Scientist: How does a nanobody grip a helical surface where acidic side chains sit right beside exposed aromatic and aliphatic ones? That is the problem posed by this nucleotide pyrophosphohydrolase from Eubacteriales.

The target sequence: MDLNISRMIDMQRELQSIHPEWGGTPPERAQDQLLWAIGEMGEVIDIFKKRGVGQVMDDPTIRRHFIEELSDVQMYLYDIMLCLGITAEEYSEVHFLKHEKNMRRNYKRENEHMFDGKPTV

The starting nanobody: QVQLQESGGGLVQPGGSLRLSCAASGSISRFSLMGWYRQPPGKQREWVATITKQGFALYADSVKGRFAISRDNAKNTVYLQMNDLKPEDTAVYYCNAFRKRQQSWGQGTQVTVSS

The predicted pose of the binder on its target:
Amino acid sequence: MDLNISRMIDMQRELQSIHPEWGGTPPERAQDQLLWAIGEMGEVIDIFKKRGVGQVMDDPTIRRHFIEELSDVQMYLYDIMLCLGITAEEYSEVHFLKHEKNMRRNYKRENEHMFDGKPTV
Amino acid sequence: QVQLQESGGGLVQPGGSLRLSCAASGSISRFSLMGWYRQPPGKQREWVATITKQGFALYADSVKGRFAISRDNAKNTVYLQMNDLKPEDTAVYYCNAFRKRQQSWGQGTQVTVSS
């Protein structure tokens, strides 16, 4: 199964709806979600420190646990998007444009600006 | 659920220093975040500082450079060193611990900065 961004955000909205004790996803909670995501990234670092990359690649149980921790990080990022009203469509458009911008760093553009002194972006 | 108890609050003149402590009833090593929040008079609780299990510290802009958070897992204690205190730092200060959507809060300690 391959979940798209829209489905994963809807699943996160559902999870939030059954946990009112978490305080919901109003805009002012976006910073809390980000702090929590940073804490969760620390859990991912700890798996590497304890197990090493080799065990994460080769041991199915450790690999599953590692993926669970990555999933927790991603869930906090979706919670931030819920807090700020960022939809899957809005996120996807910005992501695509950013990718296209990064890909346009190519030798043709470097060649065009070599002798006119303008900075390349 | 761990019990958190703050101490070290009090009355201090502007420019002074205080060190807050947060003692936990059990191990704090499992919490991904430990932190300090404050509630100024008549205002909502606001974030002050957070420290990760790995020792990375983050601060609100209003306290950056004046406050230092630290975490001693062996003593199950989190500290907030507050220097160059200002009247706007007057608040009840709360310790917070976080792991996997679960939060624990202390009862708070009053800090008053007044001449």

Colleague: Charged groups need partners when they lose their water, and greasy ones need a close fit. All the structures and binding outcomes we discuss are computational predictions, not measurements. Numbering runs sequentially along each chain. Changes are always in the nanobody, and the residues they touch belong to the target.

Scientist: Take T52S/L58G/F98L. In CDR2, T52 grazes the target's I38, and L58 grazes L35 and I38. F98, in CDR3, rests against W36 and Y76.

Colleague: That is expected to hurt badly, and no reliable binding pose emerges. All three side chains shrink, which may strip cover from the hydrophobic surface, but their effects can't be separated. The starting design stays.

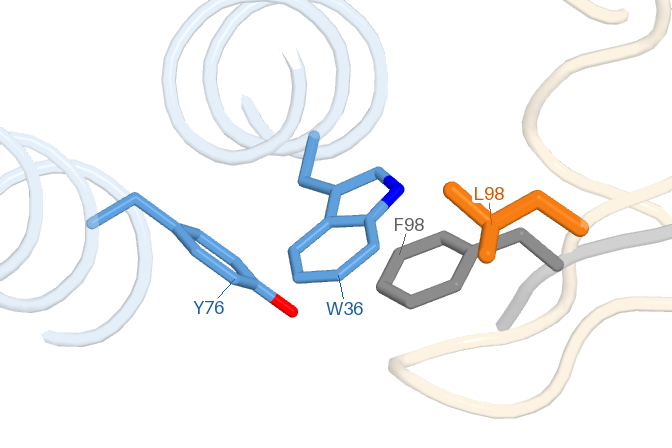
F98L beside W36 and Y76, with the old side chain gray, the new one orange and target residues blue. These views use one predicted model apiece and draw its polar contacts as dashes; the text follows the consensus of the predictions, so the two can differ.

Scientist: What about M34L/F98M? M34, in CDR1, has no lasting contact with the target, while F98 has its aromatic neighbors.

Colleague: It is expected to make little difference, so it isn't kept. L34 also stays off the target. M98 holds W36 but leaves Y76, and the nanobody's R101 now reaches W36. A ring at 98 seems dispensable.

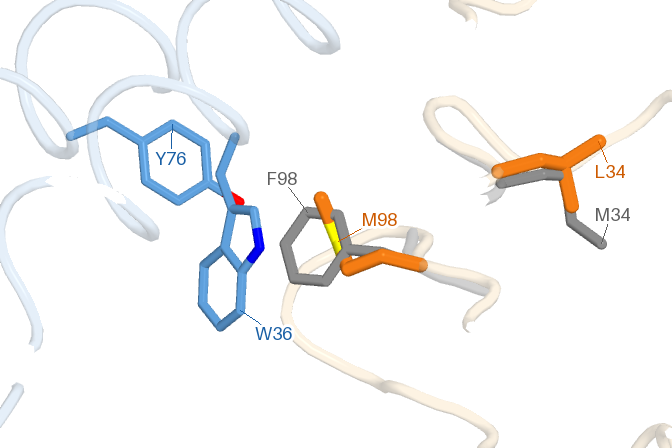
F98M and M34L, with the target's W36 and Y76.

Scientist: And L58F/F98M, which pairs that methionine with a ring in place of the leucine skimming L35 and I38?

Colleague: Again no real shift is expected, and we stay with the start. F58 settles against I38, M98 lies on W36, and the nanobody's framework Y37 hydrogen bonds to the target's D32. These gains may just offset losing the Y76 contact.

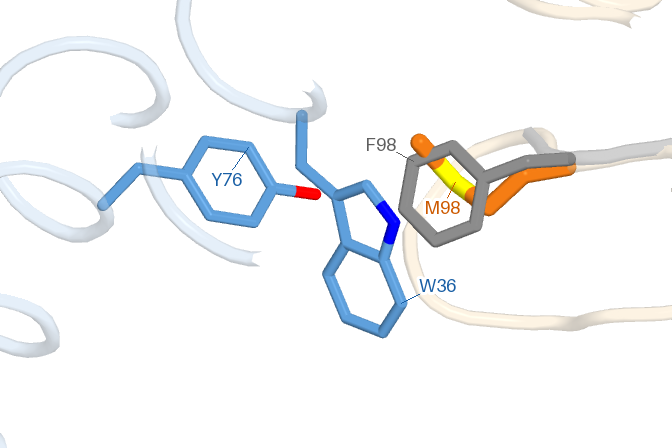
F98M near the target's W36 and Y76.

Scientist: Consider S32D/Q54L/L58D. S32, in CDR1, sits against G39 and E43. Q54, in CDR2, lies on G42 and hydrogen bonds to its backbone and to D46. L58 brushes L35 and I38.

Colleague: This mutant is expected to hurt severely, leaving no credible pose. Plausibly, aspartate at 32 is repelled by the target's acids, leucine can't replace the glutamine's hydrogen bonds, and a charge at 58 suits its greasy surroundings poorly.

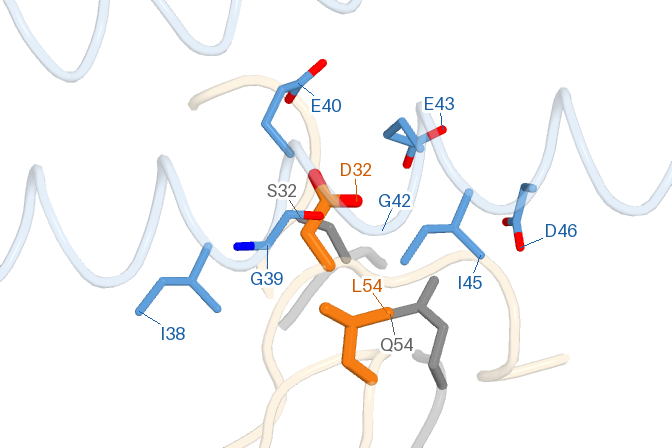
S32D and Q54L, with target residues including G39, G42, E43 and D46.

Scientist: Suppose we make S32Q/L58F, replacing the serine by G39 and E43 and the same loosely placed leucine.

Colleague: That is expected to help, and it becomes the best design so far. Q32 stays on G39 and hydrogen bonds to E40, while F58 covers I38, although F98 slips off Y76. The longer, neutral amide probably suits the acidic patch, but the ring may contribute too.

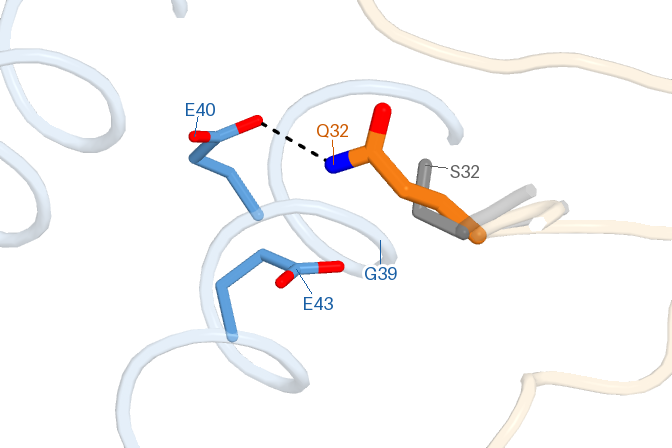
S32Q with the target's G39, E40 and E43.

Scientist: On that design, try L33F/R101Y. L33, in CDR1, nestles among L35, W36 and G39. R101, in CDR3, lies against W22 and Y76, hydrogen bonds to Y76 and forms a salt bridge with D79.

Colleague: It is expected to hurt greatly, with no dependable pose. A ring may be too bulky where leucine approaches the helix at G39. Tyrosine also removes the charge facing D79, so this mutant alone can't assign blame.

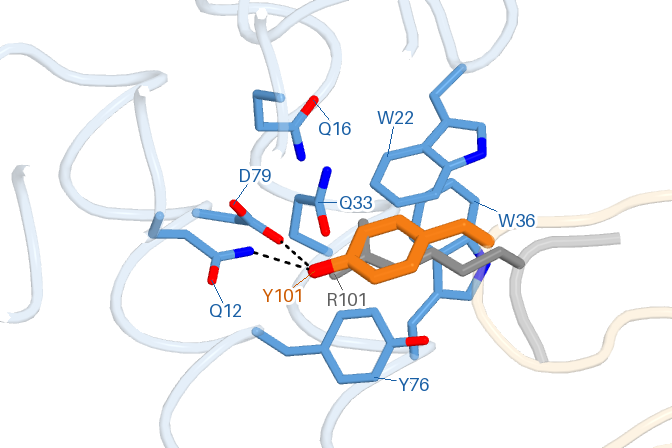
R101Y among target residues including W22, Y76 and D79.

Scientist: How about Q54Y/F98Y? Q54 touches and hydrogen bonds to G42 and D46, and F98 now contacts only W36.

Colleague: It is expected to hurt a great deal. Yet Y54 keeps the hydrogen bonds and reaches I45, while Y98 stays on W36 and hydrogen bonds to Y76. The contacts don't explain the loss.

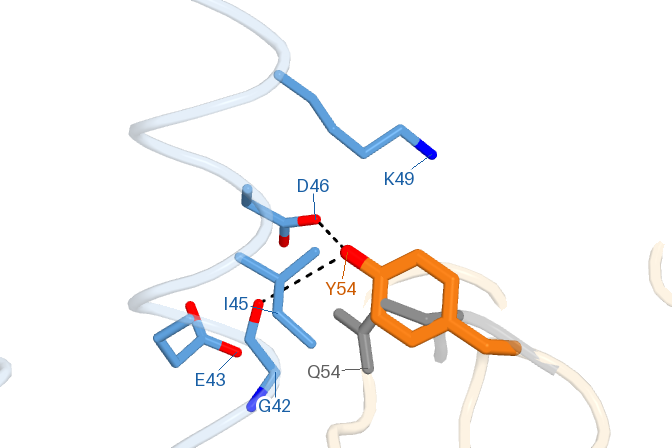
Q54Y near the target's G42, I45 and D46.

Scientist: Then Q32G/R101K? Q32 has G39 and its hydrogen bond to E40, and R101 spans W22, Y76 and D79.

Colleague: That pair is expected to hurt. G32 only skims G39 and E43, with no bond to E40. K101 keeps the packing and the salt bridge but loses the hydrogen bond to Y76. Either missing bond could matter.

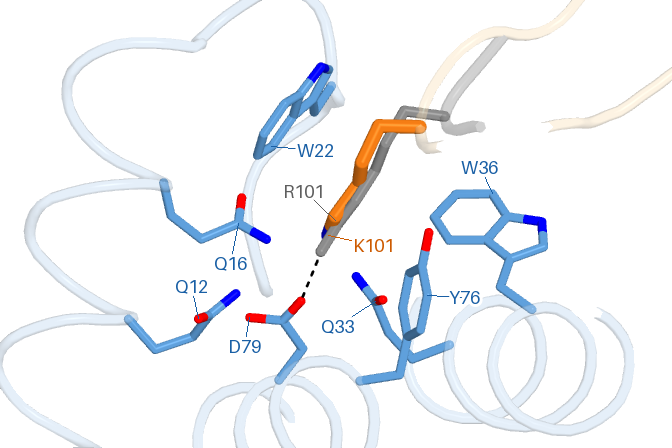
R101K with the target's W22, Y76, D79 and their neighbors.

Scientist: What happens with L33Y/F56M? L33 fits against L35, W36 and G39, and F56, in CDR2, lightly touches I45.

Colleague: It is expected to hurt heavily, and the model finds no convincing pose. This again pairs a ring at 33 with a large loss, suggesting crowding, though the change at 56 may add to it.

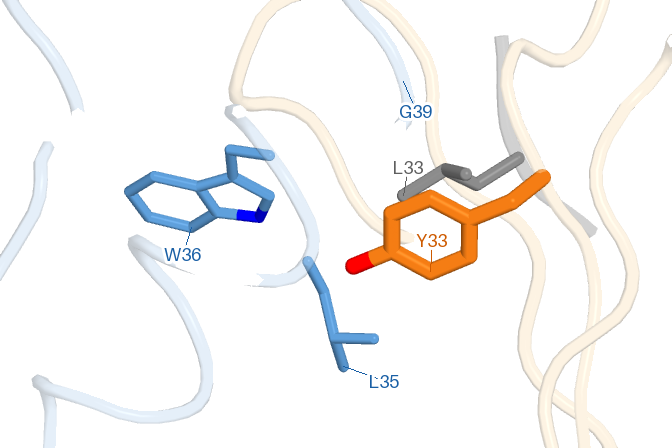
L33Y against the target's L35, W36 and G39.

Scientist: Take F98L/R101S, changing the ring on W36 and the arginine that reaches W22, Y76 and D79.

Colleague: This is expected to hurt sharply, with no trustworthy pose to inspect. Serine is probably too short to cover the aromatics or reach D79, and leucine may fit W36 less well.

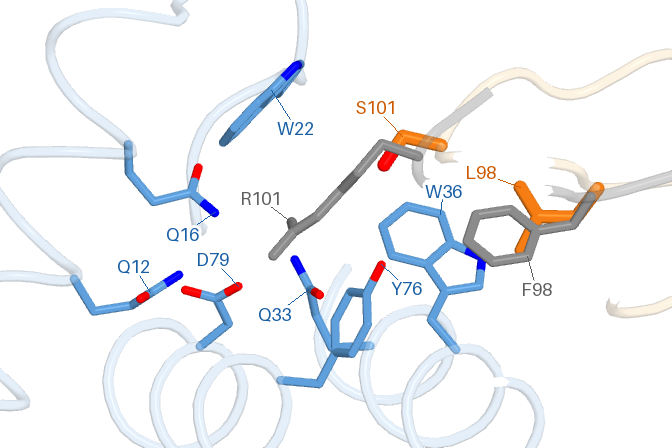
R101S and F98L, with target residues including W22, W36, Y76 and D79.

Scientist: And M34L/A57I/Q102R? They lie in CDR1, CDR2 and CDR3 respectively, and none makes steady contact with the target.

Colleague: Together they are expected to help, giving a new best design so far. The replacements make no steady contact either, so the interface offers no explanation. Altered loop support or extra positive charge near an acidic target are only possibilities.

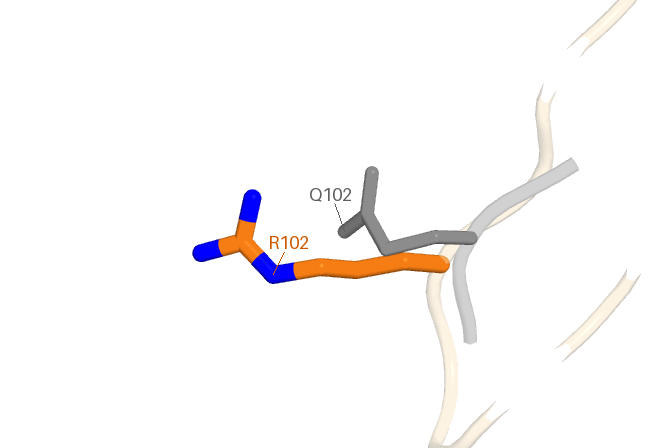
Q102R, with no target residue close enough to be drawn.

Scientist: From there, try K53R/F98S. K53, in CDR2, forms salt bridges with E43 and D46, and F98 leans on W36.

Colleague: The mutant is expected to hurt. R53 pairs only with D46, and S98 hardly reaches W36. The nanobody's Q32 swaps E40 for E43 and D46, and Q54 leaves G42. Reduced cover on W36 may let the loops shift.

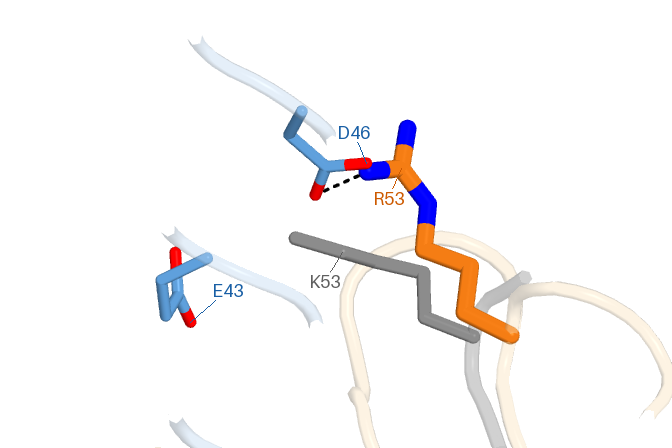
K53R beside the target's E43 and D46.

Scientist: What of K53R/R101Y, changing the partner of E43 and D46 along with the partner of W22, Y76 and D79?

Colleague: The expected effect is roughly neutral, so it isn't adopted. R53 keeps the salt bridges. Y101 lies against W22, W36, Y76 and D79, hydrogen bonds to Q12 and D79, and makes a backbone hydrogen bond with Y76. A large polar ring can apparently stand in for arginine, which points toward L33F as the trouble in L33F/R101Y.

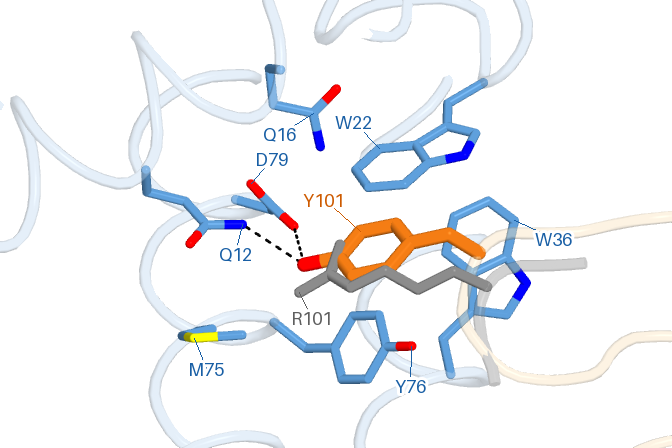
R101Y with target residues including Q12, W22, W36, Y76 and D79.

Scientist: Now T52S/F98A, where T52 just brushes I38 and F98 sits on W36.

Colleague: It is expected to hurt. S52 loses I38, though A98 still touches W36. The nanobody's Q32 again moves from E40 to E43 and D46, K53 releases E43, and Q54 loses its bond to the G42 backbone. The resemblance to the F98S mutant suggests that bulk at 98 helps seat the other loops.

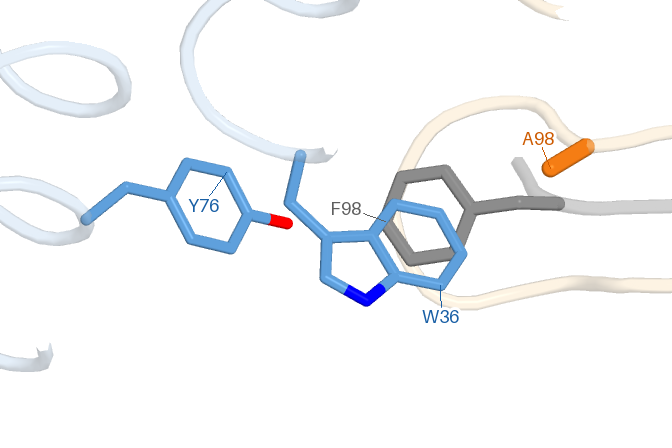
F98A near the target's W36 and Y76.

Scientist: How does L33Y/R101T fare? L33 meets L35, W36 and G39, while R101 meets W22, Y76 and D79.

Colleague: It is expected to hurt a lot, and no pose is convincing. Both earlier concerns could apply: a ring crowding position 33, and too short a side chain at 101.

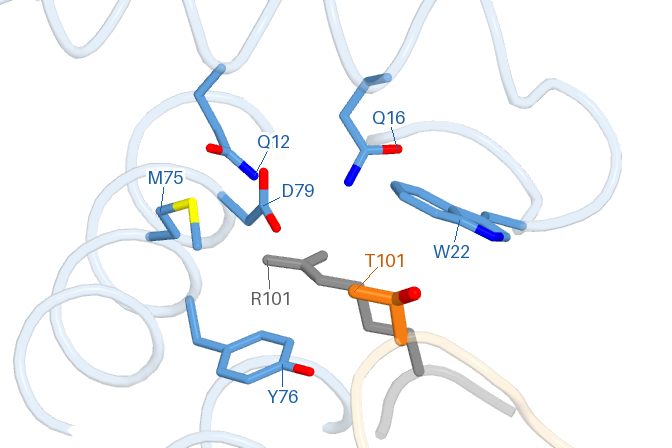
R101T among target residues including W22, Y76 and D79.

Scientist: Consider Q32S/L34M, which restores the starting residues at both positions. Q32 touches G39 and E43 and hydrogen bonds to E40, and L34 has no steady contact.

Colleague: Going back is expected to hurt. S32 keeps only G39, and M34 remains off the target. Losing the reach to E40 is the likelier cause, consistent with the Q32G mutant, but an indirect effect of 34 isn't excluded.

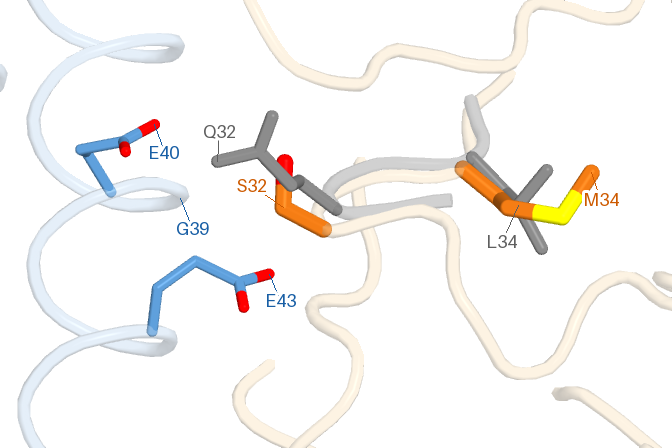
Q32S and L34M, with the target's G39, E40 and E43.

Scientist: What about S29R/F98M? S29, in CDR1, has no stable target contact, and F98 rests on W36.

Colleague: This is expected to help, and it takes over as the best design so far. R29 finds no steady partner. M98 holds W36, the nanobody's R101 joins it there, and Y37 hydrogen bonds to the target's D32. Earlier F98M mutants were neutral, so the added charge or the changed background may matter.

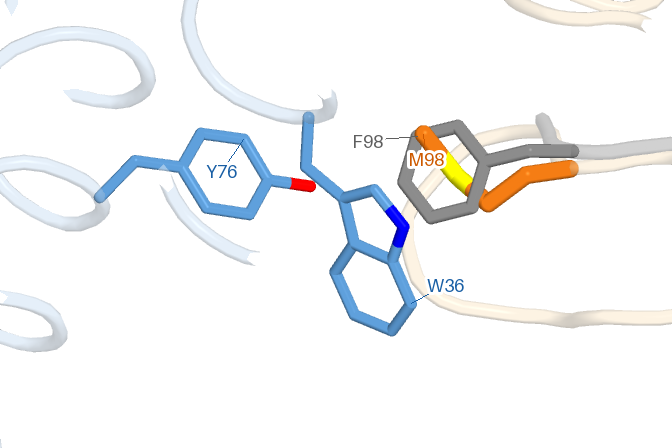
F98M beside the target's W36 and Y76.

Scientist: On that background, try M98L/R101K. M98 touches W36, and R101 lies against W22, W36 and Y76 while pairing with D79.

Colleague: That is expected to hurt. L98 and K101 keep the aromatic contacts, but the salt bridge to D79 disappears. Lysine may hold that acid less reliably than arginine's broad guanidinium, although leucine at 98 has also appeared only in poorer mutants.

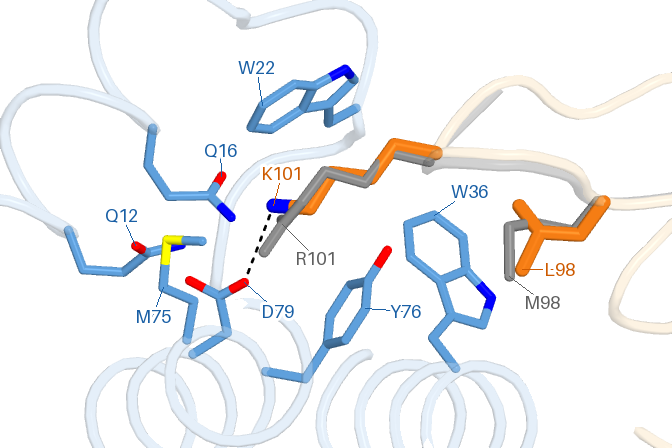
R101K and M98L, with target residues including W22, W36, Y76 and D79.

Scientist: Which design is best overall?

Colleague: The one carrying S29R/S32Q/M34L/A57I/L58F/F98M/Q102R. It is predicted to bind far better than the start, with moderate confidence in the modelled interface.

Its sequence: QVQLQESGGGLVQPGGSLRLSCAASGSIRRFQLLGWYRQPPGKQREWVATITKQGFIFYADSVKGRFAISRDNAKNTVYLQMNDLKPEDTAVYYCNAMRKRRQSWGQGTQVTVSS

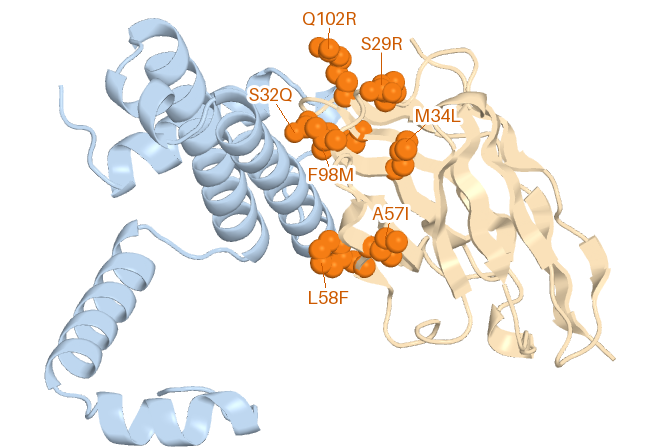
The final complex, with the target pale blue, the nanobody pale orange and side chains that differ from the start as orange spheres.

Scientist: So what does this target want from a binder?

Colleague: The predictions favor positive charges and hydrogen-bond donors facing its acids. On the nanobody, that means Q32 for E40, lysine or arginine at 53 for E43 and D46, Q54 for G42 and D46, K100 for E40 and E69, and Y37 for the target's D32. Position 101 needs a large side chain that covers W22 and Y76 and engages D79, as arginine and tyrosine can.

For the hydrophobic surface, they favor L33 against L35, W36 and G39, methionine or phenylalanine at 98 on W36, and F58 on I38, supported by W47 on L35, F56 on I45 and Q103 on W36. They disfavor rings at 33, small residues at 98 or 101, replacing Q54, and acids at 32 or 58. Because the changes came in groups, each of these preferences is an inference.